Editing a minibinder against a PilZ domain-containing protein

The target was a PilZ domain-containing protein from unclassified Eubacteriales, and the sequence used may represent only one of its domains.

Target sequence: MSEEKNNVENELVLDSTISTVILHIFKPSGEELNLSNKLDIEIQSITKHGIEFRTFFCLKKKMSFCFELVLNDEYKIVLVAEIADIIEEQDDYIYKCRYLHLSSMEESRINEYLGRHMVRKEG

Starting binder, 68 residues: SLKEDLAKAKSQDEKVKIVKKYLEDFAEKNFEGKKVKKSDVKKGLNYFKSGKISYEIILDFLYLASIN

A model of the two together, with the target as the first chain:
């Protein structure tokens, strides 16, 4: 029995999910997919390195995407991330994603958000 | 159109039949040799039936399933 040690002080595991949208999504080749709609997703956790989200859409590793993150009532940012791991569940999927190419401002705002919302420990 | 057909439907069962027919036609015309699995069509229809997604989202769902 091994425990993966995460830096839980920099993690926000959400009591309730954050609903947001994927605005643009790309094949691993970098070619943008021509979808008819923005994809609704449910963010499960946010860290300084990435997010985990739940959806029923079938995606695969190395696809990248732009998504919205609302930091407070007056401010949202658009971030880019890449799918790193996939957890297949009974009816849907959890995707573990890394941010791509954060600006210093975006990084600082994410860190401030995480600091305000105390990291909650699993279990 | 699919939107017009759904507006005329009198029951959820009729809406499901209409959506199923459109998805089968869409898959034949728009995936061009790609396989849309029956299980994926069933999943998409169940999501529509339960109200989790609109009929428009089912097409994106099936497209993504067909390429991944």
């Amino acid at each position: 029995m091994s425990e993966e040690k995460n830096n839980v002080e920099n993690e926000l595991v959400l009591d309730s999910t954050i609903s947001t949208v994927i605005l643009h999504i790309f094949k691993p080749s970098g070619e943008e997919l021509n979808l008819s709609n923005k994809l609704d997703i449910e963010i499960q956790s946010i860290t300084k390195h990435g997010i985990e989200f739940r959806t029923f859409f079938c995606l695969k590793k190395k696809m990248s995407f732009c998504f919205e993150l609302v930091l407070n009532d007056e401010y949202k940012i658009v971030l880019v991330a890449e799918i790193a791991d996939i957890i297949e569940e009974q009816d849907d999927y959890i995707y573990k994603c890394r941010y791509l190419h954060l600006s210093s401002m975006e990084e600082s705002r994410i860190n401030e958000y995480l600091g305000r919302h105390m990291v909650r420990k699993e279990g | 159109s699919l939107k017009e057909d759904l507006a005329k439907a009198k029951s959820q069962d009729e809406k499901v039949k209409i959506v199923k027919k459109y998805l089968e036609d869409f898959a034949e015309k728009n995936f061009e040799g790609k396989k849309v699995k029956k299980s994926d069509v069933k999943k998409g229809l169940n999501y529509f039936k339960s109200g989790k997604i609109s009929y428009e989202i089912i097409l994106d769902f099936l497209y993504l399933a067909s390429i991944n």

The starting site combined a loop spanning target L33 to N37 with a largely hydrophobic stretch from target F56 to K60, with target D91 nearby. The binder met it mainly through its fourth helix. Every structure and binding outcome described here was predicted by computation, and none was measured. Each round applied edits to the best design so far and was judged against it.

Round 1. After the edits Y to R at position 47, I to G at position 53 and E to K at position 56, the binder was predicted to hold the target about as tightly as before. Binder R47 stayed against target F56, trading a hydrogen bond to the target D91 backbone for a salt bridge with target D92. Binder G53, lacking a side chain, lost target F56, while binder K56 made a backbone hydrogen bond to target N37. Gains and losses may have cancelled, and the starting design stayed.

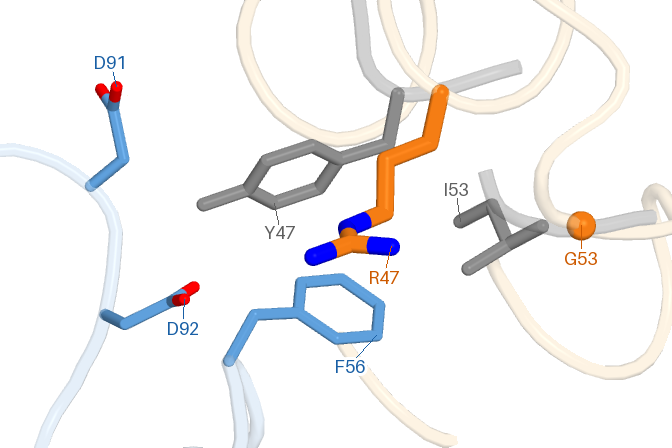
Edits Y to R at position 47 and I to G at position 53 near target F56, D91 and D92, with old side chains gray, new ones orange and target residues blue. Throughout, dashed lines are the polar contacts of just the one model drawn; only those that persist from model to model count as bonds in the text.

Round 2. The edits were E to Q at position 56, D to A at position 60 and N to E at position 68. Per the model, they probably impaired recognition severely, and they were dropped. No reliable complex emerged. In helix 4, binder D60 had hydrogen-bonded to target N37 and the backbone of target S36 and N37, which alanine's methyl group cannot do. That loss was a plausible cause, although binder N68 had also made a hydrogen bond, to the target C58 backbone.

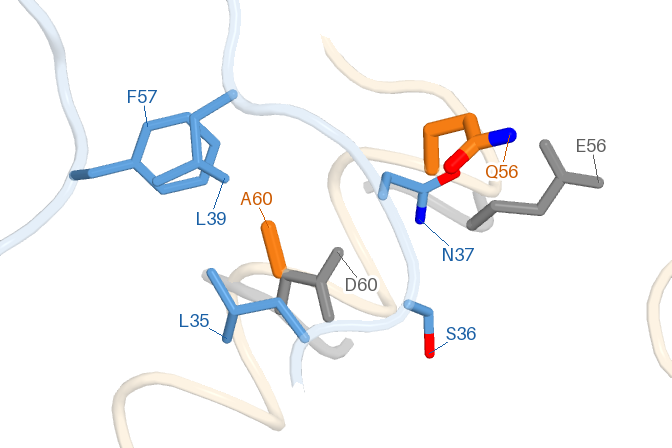
Edits D to A at position 60 and E to Q at position 56, overlaid on the earlier pose near target L35, S36 and N37.

Round 3. Swapped into the best design so far, E to G at position 56, D to S at position 60 and L to Q at position 64 sharply weakened predicted binding and were discarded. The model could not place this binder with certainty. Binder L64 had rested against target L35, F57 and L59, greasy neighbours that offer little to a polar glutamine. Serine may also have been too short to replace aspartate, and glycine tends to loosen helices.

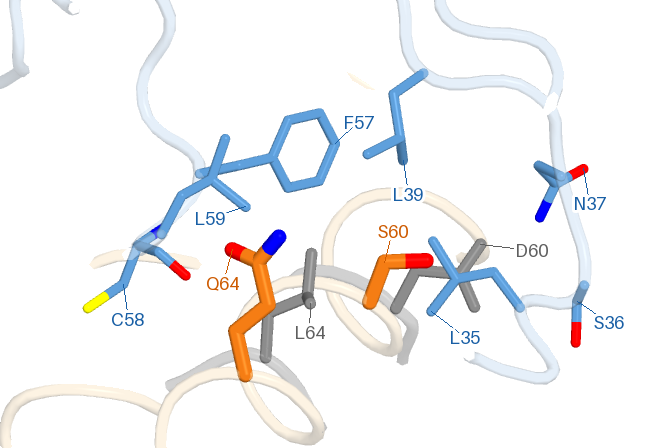
Edits L to Q at position 64 and D to S at position 60, overlaid on the earlier pose near target L35, N37, F57 and L59.

Round 4. With Y to K at position 47, Y to K at position 63 and A to M at position 65, the binder was expected to grip more tightly, and it became the best design so far. Binder K47 kept target F56 but lost the bond to target D91. Binder K63 left target L33, stayed beside target L35 and gained a hydrogen bond to the target N34 backbone, whose carbonyl suits a lysine amine. Binder M65, like alanine before it, only grazed target C58.

Elsewhere, binder D40 hydrogen-bonded to target Y93, though close to the like-charged target E88, which binder K43 now touched. Binder I53 lost target F56, binder I57 lost target F57, and binder N68 lost its hydrogen bond. No single edit could be credited.

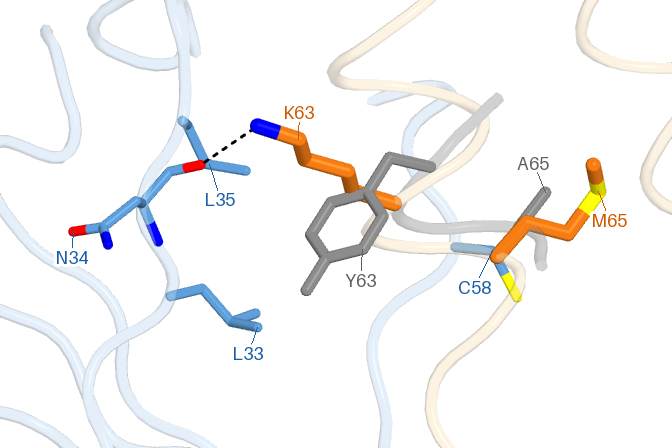
Edits Y to K at position 63 and A to M at position 65 near target L33, N34, L35 and C58.

Round 5. The edits D to N at position 60, K to H at position 63 and L to W at position 64 probably did great harm to recognition, per the model, and were not kept. The binding arrangement became uncertain. Asparagine resembles binder D60 in shape but lacks its charge and replaces an acceptor with a donor. Histidine may not have reached target N34, and tryptophan may have overfilled the space among target L35, L39, F57 and L59.

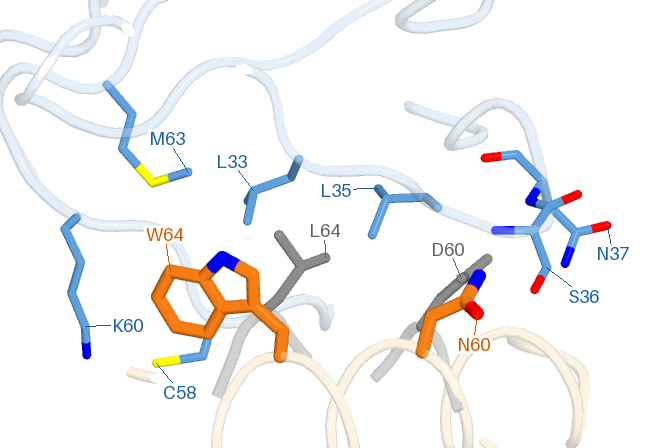
Edits L to W at position 64 and D to N at position 60, overlaid on the earlier pose near target L35, S36 and N37.

Round 6. Introducing K to M at position 43, E to D at position 56 and D to S at position 60 greatly reduced computed binding, so the design was set aside. It had no dependable placement. In helix 3, binder K43 had lain along target Q90 to Y93 and formed a salt bridge with target E88, which uncharged methionine cannot make. Binder D60 was replaced too, so the cause remained ambiguous.

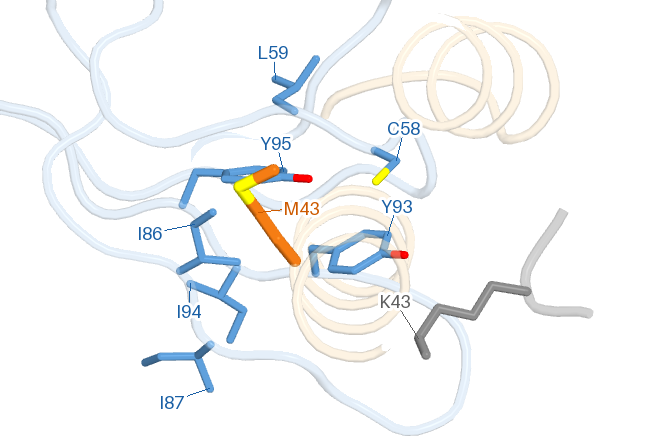
Edit K to M at position 43, overlaid on the earlier pose near target I86, I87 and Y93.

Round 7. After E to D at position 24, F to M at position 61 and I to V at position 67, the modelled hold was tighter, and this became the best design so far. Position 24 made no lasting target contact either way. Flexible binder M61 covered target F56 and F57, as phenylalanine had. In the terminal loop, binder I67 had touched only target L33, whereas V67 also reached target K27 and M63 and made a backbone hydrogen bond to target K60.

Binder I53 and I57 gained contact with target F56, and I57 also with target N37, while binder F48 lost target F56 and binder E56 lost target S36. The smaller valine may have let the tail settle closer, but it was not tested alone.

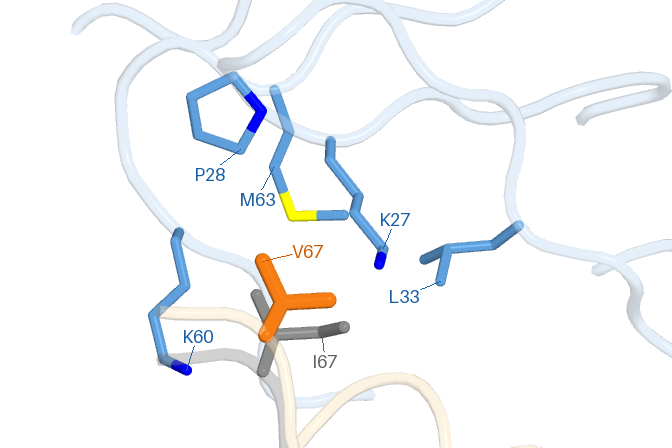
Edit I to V at position 67 near target K27, L33, K60 and M63.

Round 8. Per the model, D to N at position 60, L to A at position 64 and V to A at position 67 probably damaged recognition badly, and they were rejected. No trustworthy complex was found. Binder L64 had by now also reached target I25, and alanines at 64 and 67 would cover much less hydrophobic surface. Together with round 5, this hinted that asparagine was a poor stand-in for binder D60.

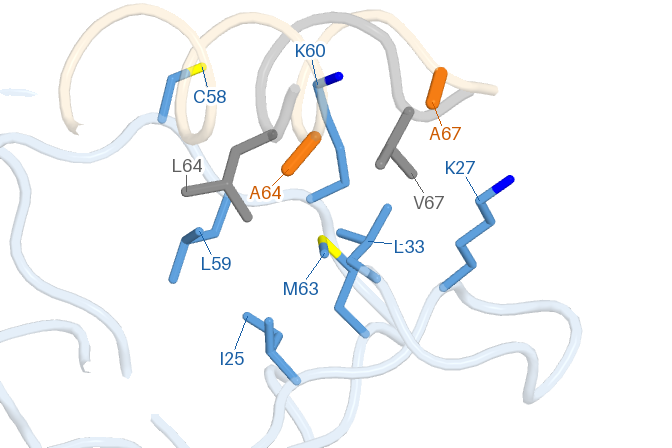
Edits L to A at position 64 and V to A at position 67, overlaid on the earlier pose near target I25, L33, L59 and M63.

Round 9. Placed in the best design so far, K to R at position 47, I to M at position 53 and E to D at position 56 lowered predicted binding steeply and were dropped. Binder R47 and M53 both still met target F56. Binder D56 gained a backbone hydrogen bond to target N37, and binder V67 lay against target K60. Binder S39 lost its hydrogen bond to target E88, and binder M61 lost target F56. These modest shifts did not readily explain so large a fall.

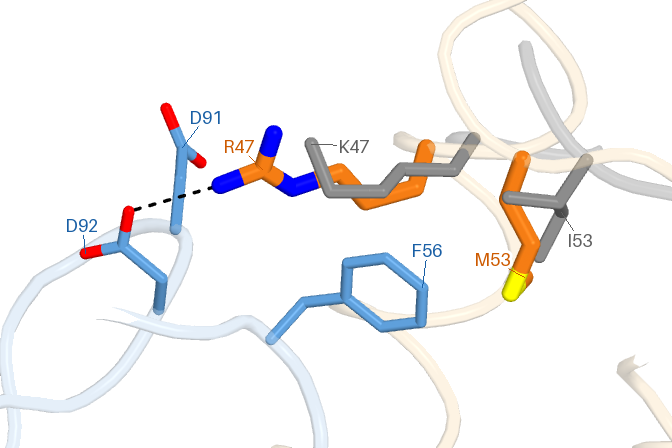
Edits K to R at position 47 and I to M at position 53 near target F56, D91 and D92.

Round 10. Carrying D to V at position 40 and V to D at position 67, the binder was predicted to hold on far more loosely and was not retained. Its position on the target was unresolved. Valine at 40 removed the like-charge pairing with target E88, but could not hydrogen-bond to target Y93. Aspartate at 67 would bring a charge beside the nonpolar target L33 and M63, probably a cost despite the nearby lysines.

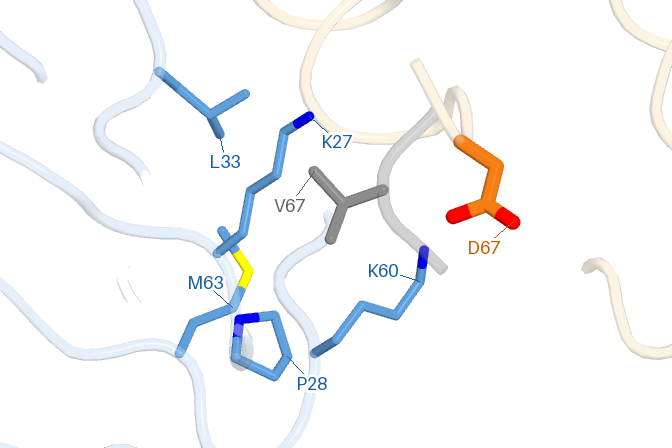
Edit V to D at position 67, overlaid on the earlier pose near target K27, L33, K60 and M63.

Round 11. The edits K to N at position 37 and K to R at position 47 probably impaired recognition heavily in the model, and neither was kept. Binder K37, in a loop, had formed a salt bridge with target E88, whereas the shorter, neutral asparagine found no stable partner. Binder R47 still touched target F56, and binder V67 lost target K27. The missing salt bridge was a likely contributor, though arginine at 47, tolerated in round 1, had also featured in round 9.

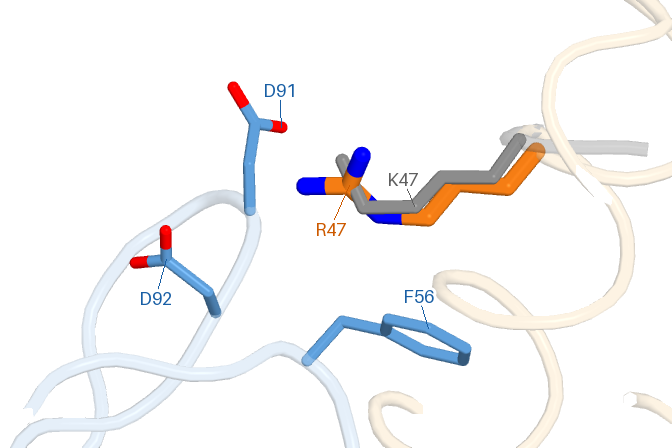
Edit K to R at position 47 near target F56, D91 and D92.

Round 12. Swapping in E to Y at position 56 and I to M at position 57 cut expected binding drastically, and the pair was discarded. Position 56 remained peripheral, with tyrosine only brushing target S36 and N37. Binder I57 had fitted against target N37, F56 and F57, but methionine lost F56 and merely skimmed the others. This spot seemed to prefer isoleucine's compact, branched shape.

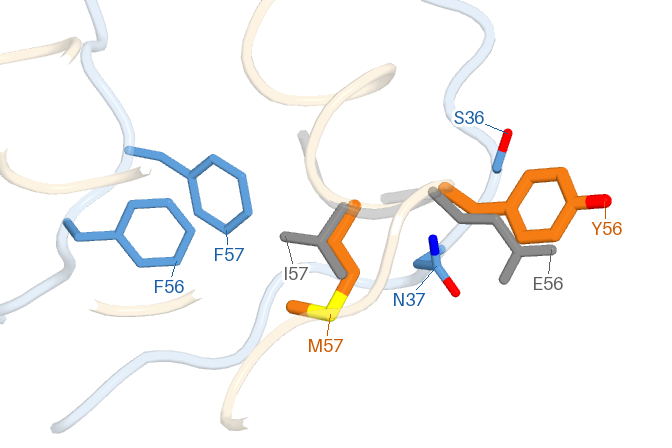
Edits I to M at position 57 and E to Y at position 56 near target S36, N37, F56 and F57.

Round 13. After S to R at position 39, D to E at position 40 and K to R at position 63, the computed hold was looser, and the best design so far stood. Binder R39 turned serine's hydrogen bond with target E88 into a salt bridge, and binder E40 kept the bond to target Y93. Binder R63 stayed by target L35 but bonded to target S36 instead of N34. Meanwhile, binder K37 and K43 lost their salt bridges to target E88, and K43 its bond to the target E89 backbone. The new arginine at 39 may simply have displaced useful partners.

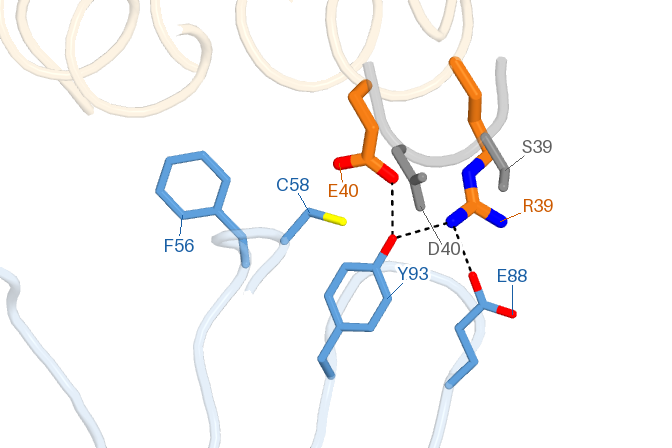
Edits D to E at position 40 and S to R at position 39 near target E88 and Y93.

Round 14. According to the model, I to Q at position 53, K to R at position 63 and L to F at position 64 probably left recognition much poorer, and they were abandoned. No convincing arrangement appeared. Glutamine offered target F56 a more polar partner, and rigid phenylalanine may not have fitted where binder L64 had. Since glycine at 53 had been tolerated and the variant with arginine at 63 had declined less, position 64 was the leading suspect.

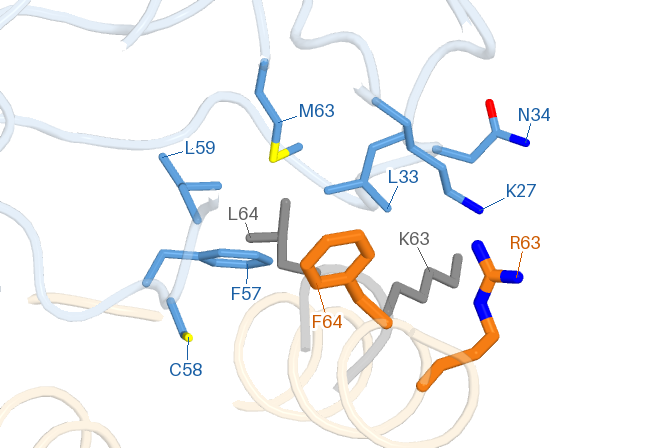
Edits L to F at position 64 and K to R at position 63, overlaid on the earlier pose near target N34, F57 and L59.

Round 15. Put into the best design so far, D to F at position 40, K to Q at position 47 and I to A at position 57 markedly impaired predicted binding and were left out. The model settled on no credible complex. Phenylalanine could not reproduce binder D40's hydrogen bond to target Y93, glutamine removed the charge at 47, and alanine would leave a gap beside target F56 and F57. Any of these may have contributed.

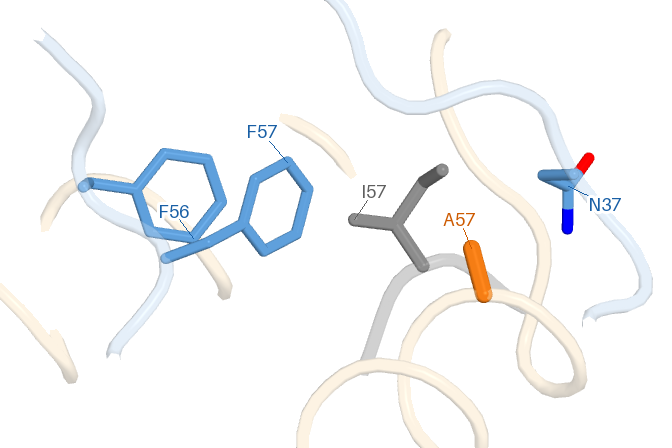
Edit I to A at position 57, overlaid on the earlier pose near target N37, F56 and F57.

Round 16. After Q to H at position 12 and G to S at position 33, the binder was predicted to hold on more tightly and became the best design so far. Neither position, in helix 2 and a loop respectively, had a persistent target contact before or after. The contacts therefore did not explain the gain.

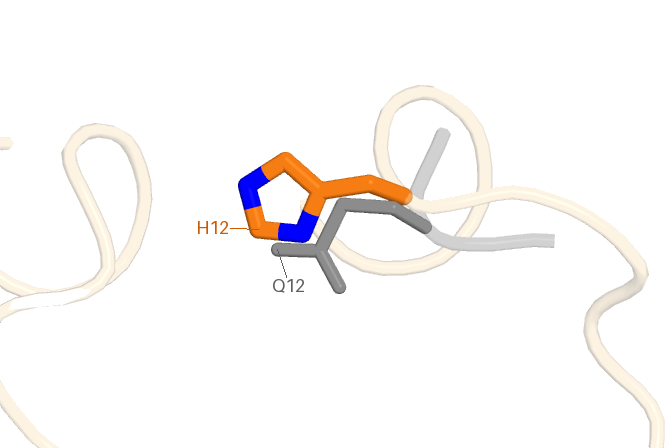
Edit Q to H at position 12, with no target residue close enough to be drawn.

The overall best design combined the edits of rounds 4, 7 and 16. It was predicted to bind far better than the start, with a confidently modelled interface.

Final sequence: SLKEDLAKAKSHDEKVKIVKKYLDDFAEKNFESKKVKKSDVKKGLNKFKSGKISYEIILDMLKLMSVN

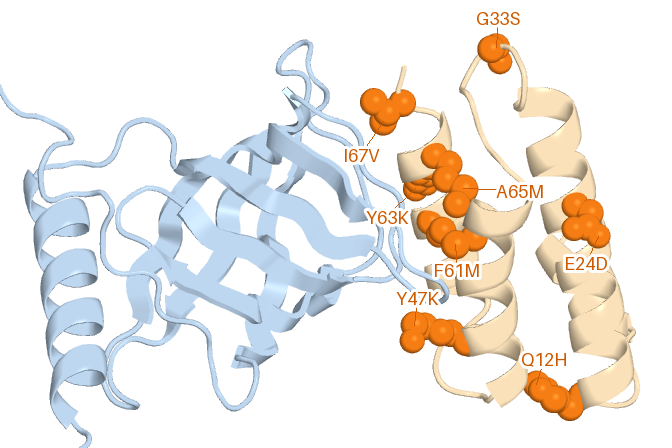
The whole final complex, with the target pale blue, the binder pale orange and side chains that differ from the start as orange spheres.

The predictions favored a closely fitted hydrophobic centre: binder I57 and M61 over target F56 and F57, flanked by I53 and K47, with leucine at 64 among target I25, L35, L39, F57 and L59 and a small nonpolar valine at 67 near target L33 and M63. Along the target loop from N34 to N37, they favored aspartate at binder position 60 and lysine at 63 for backbone hydrogen bonds. At the acidic edge, they favored binder K37, K43 and a small S39 around target E88, with D40 bonding to target Y93.

Because edits always came in groups, these preferences remained inferences. The predictions argued against replacing binder D60, making position 64 larger, smaller or polar, exchanging binder I57, putting a charge at 67, and removing or crowding the lysines that paired with target E88.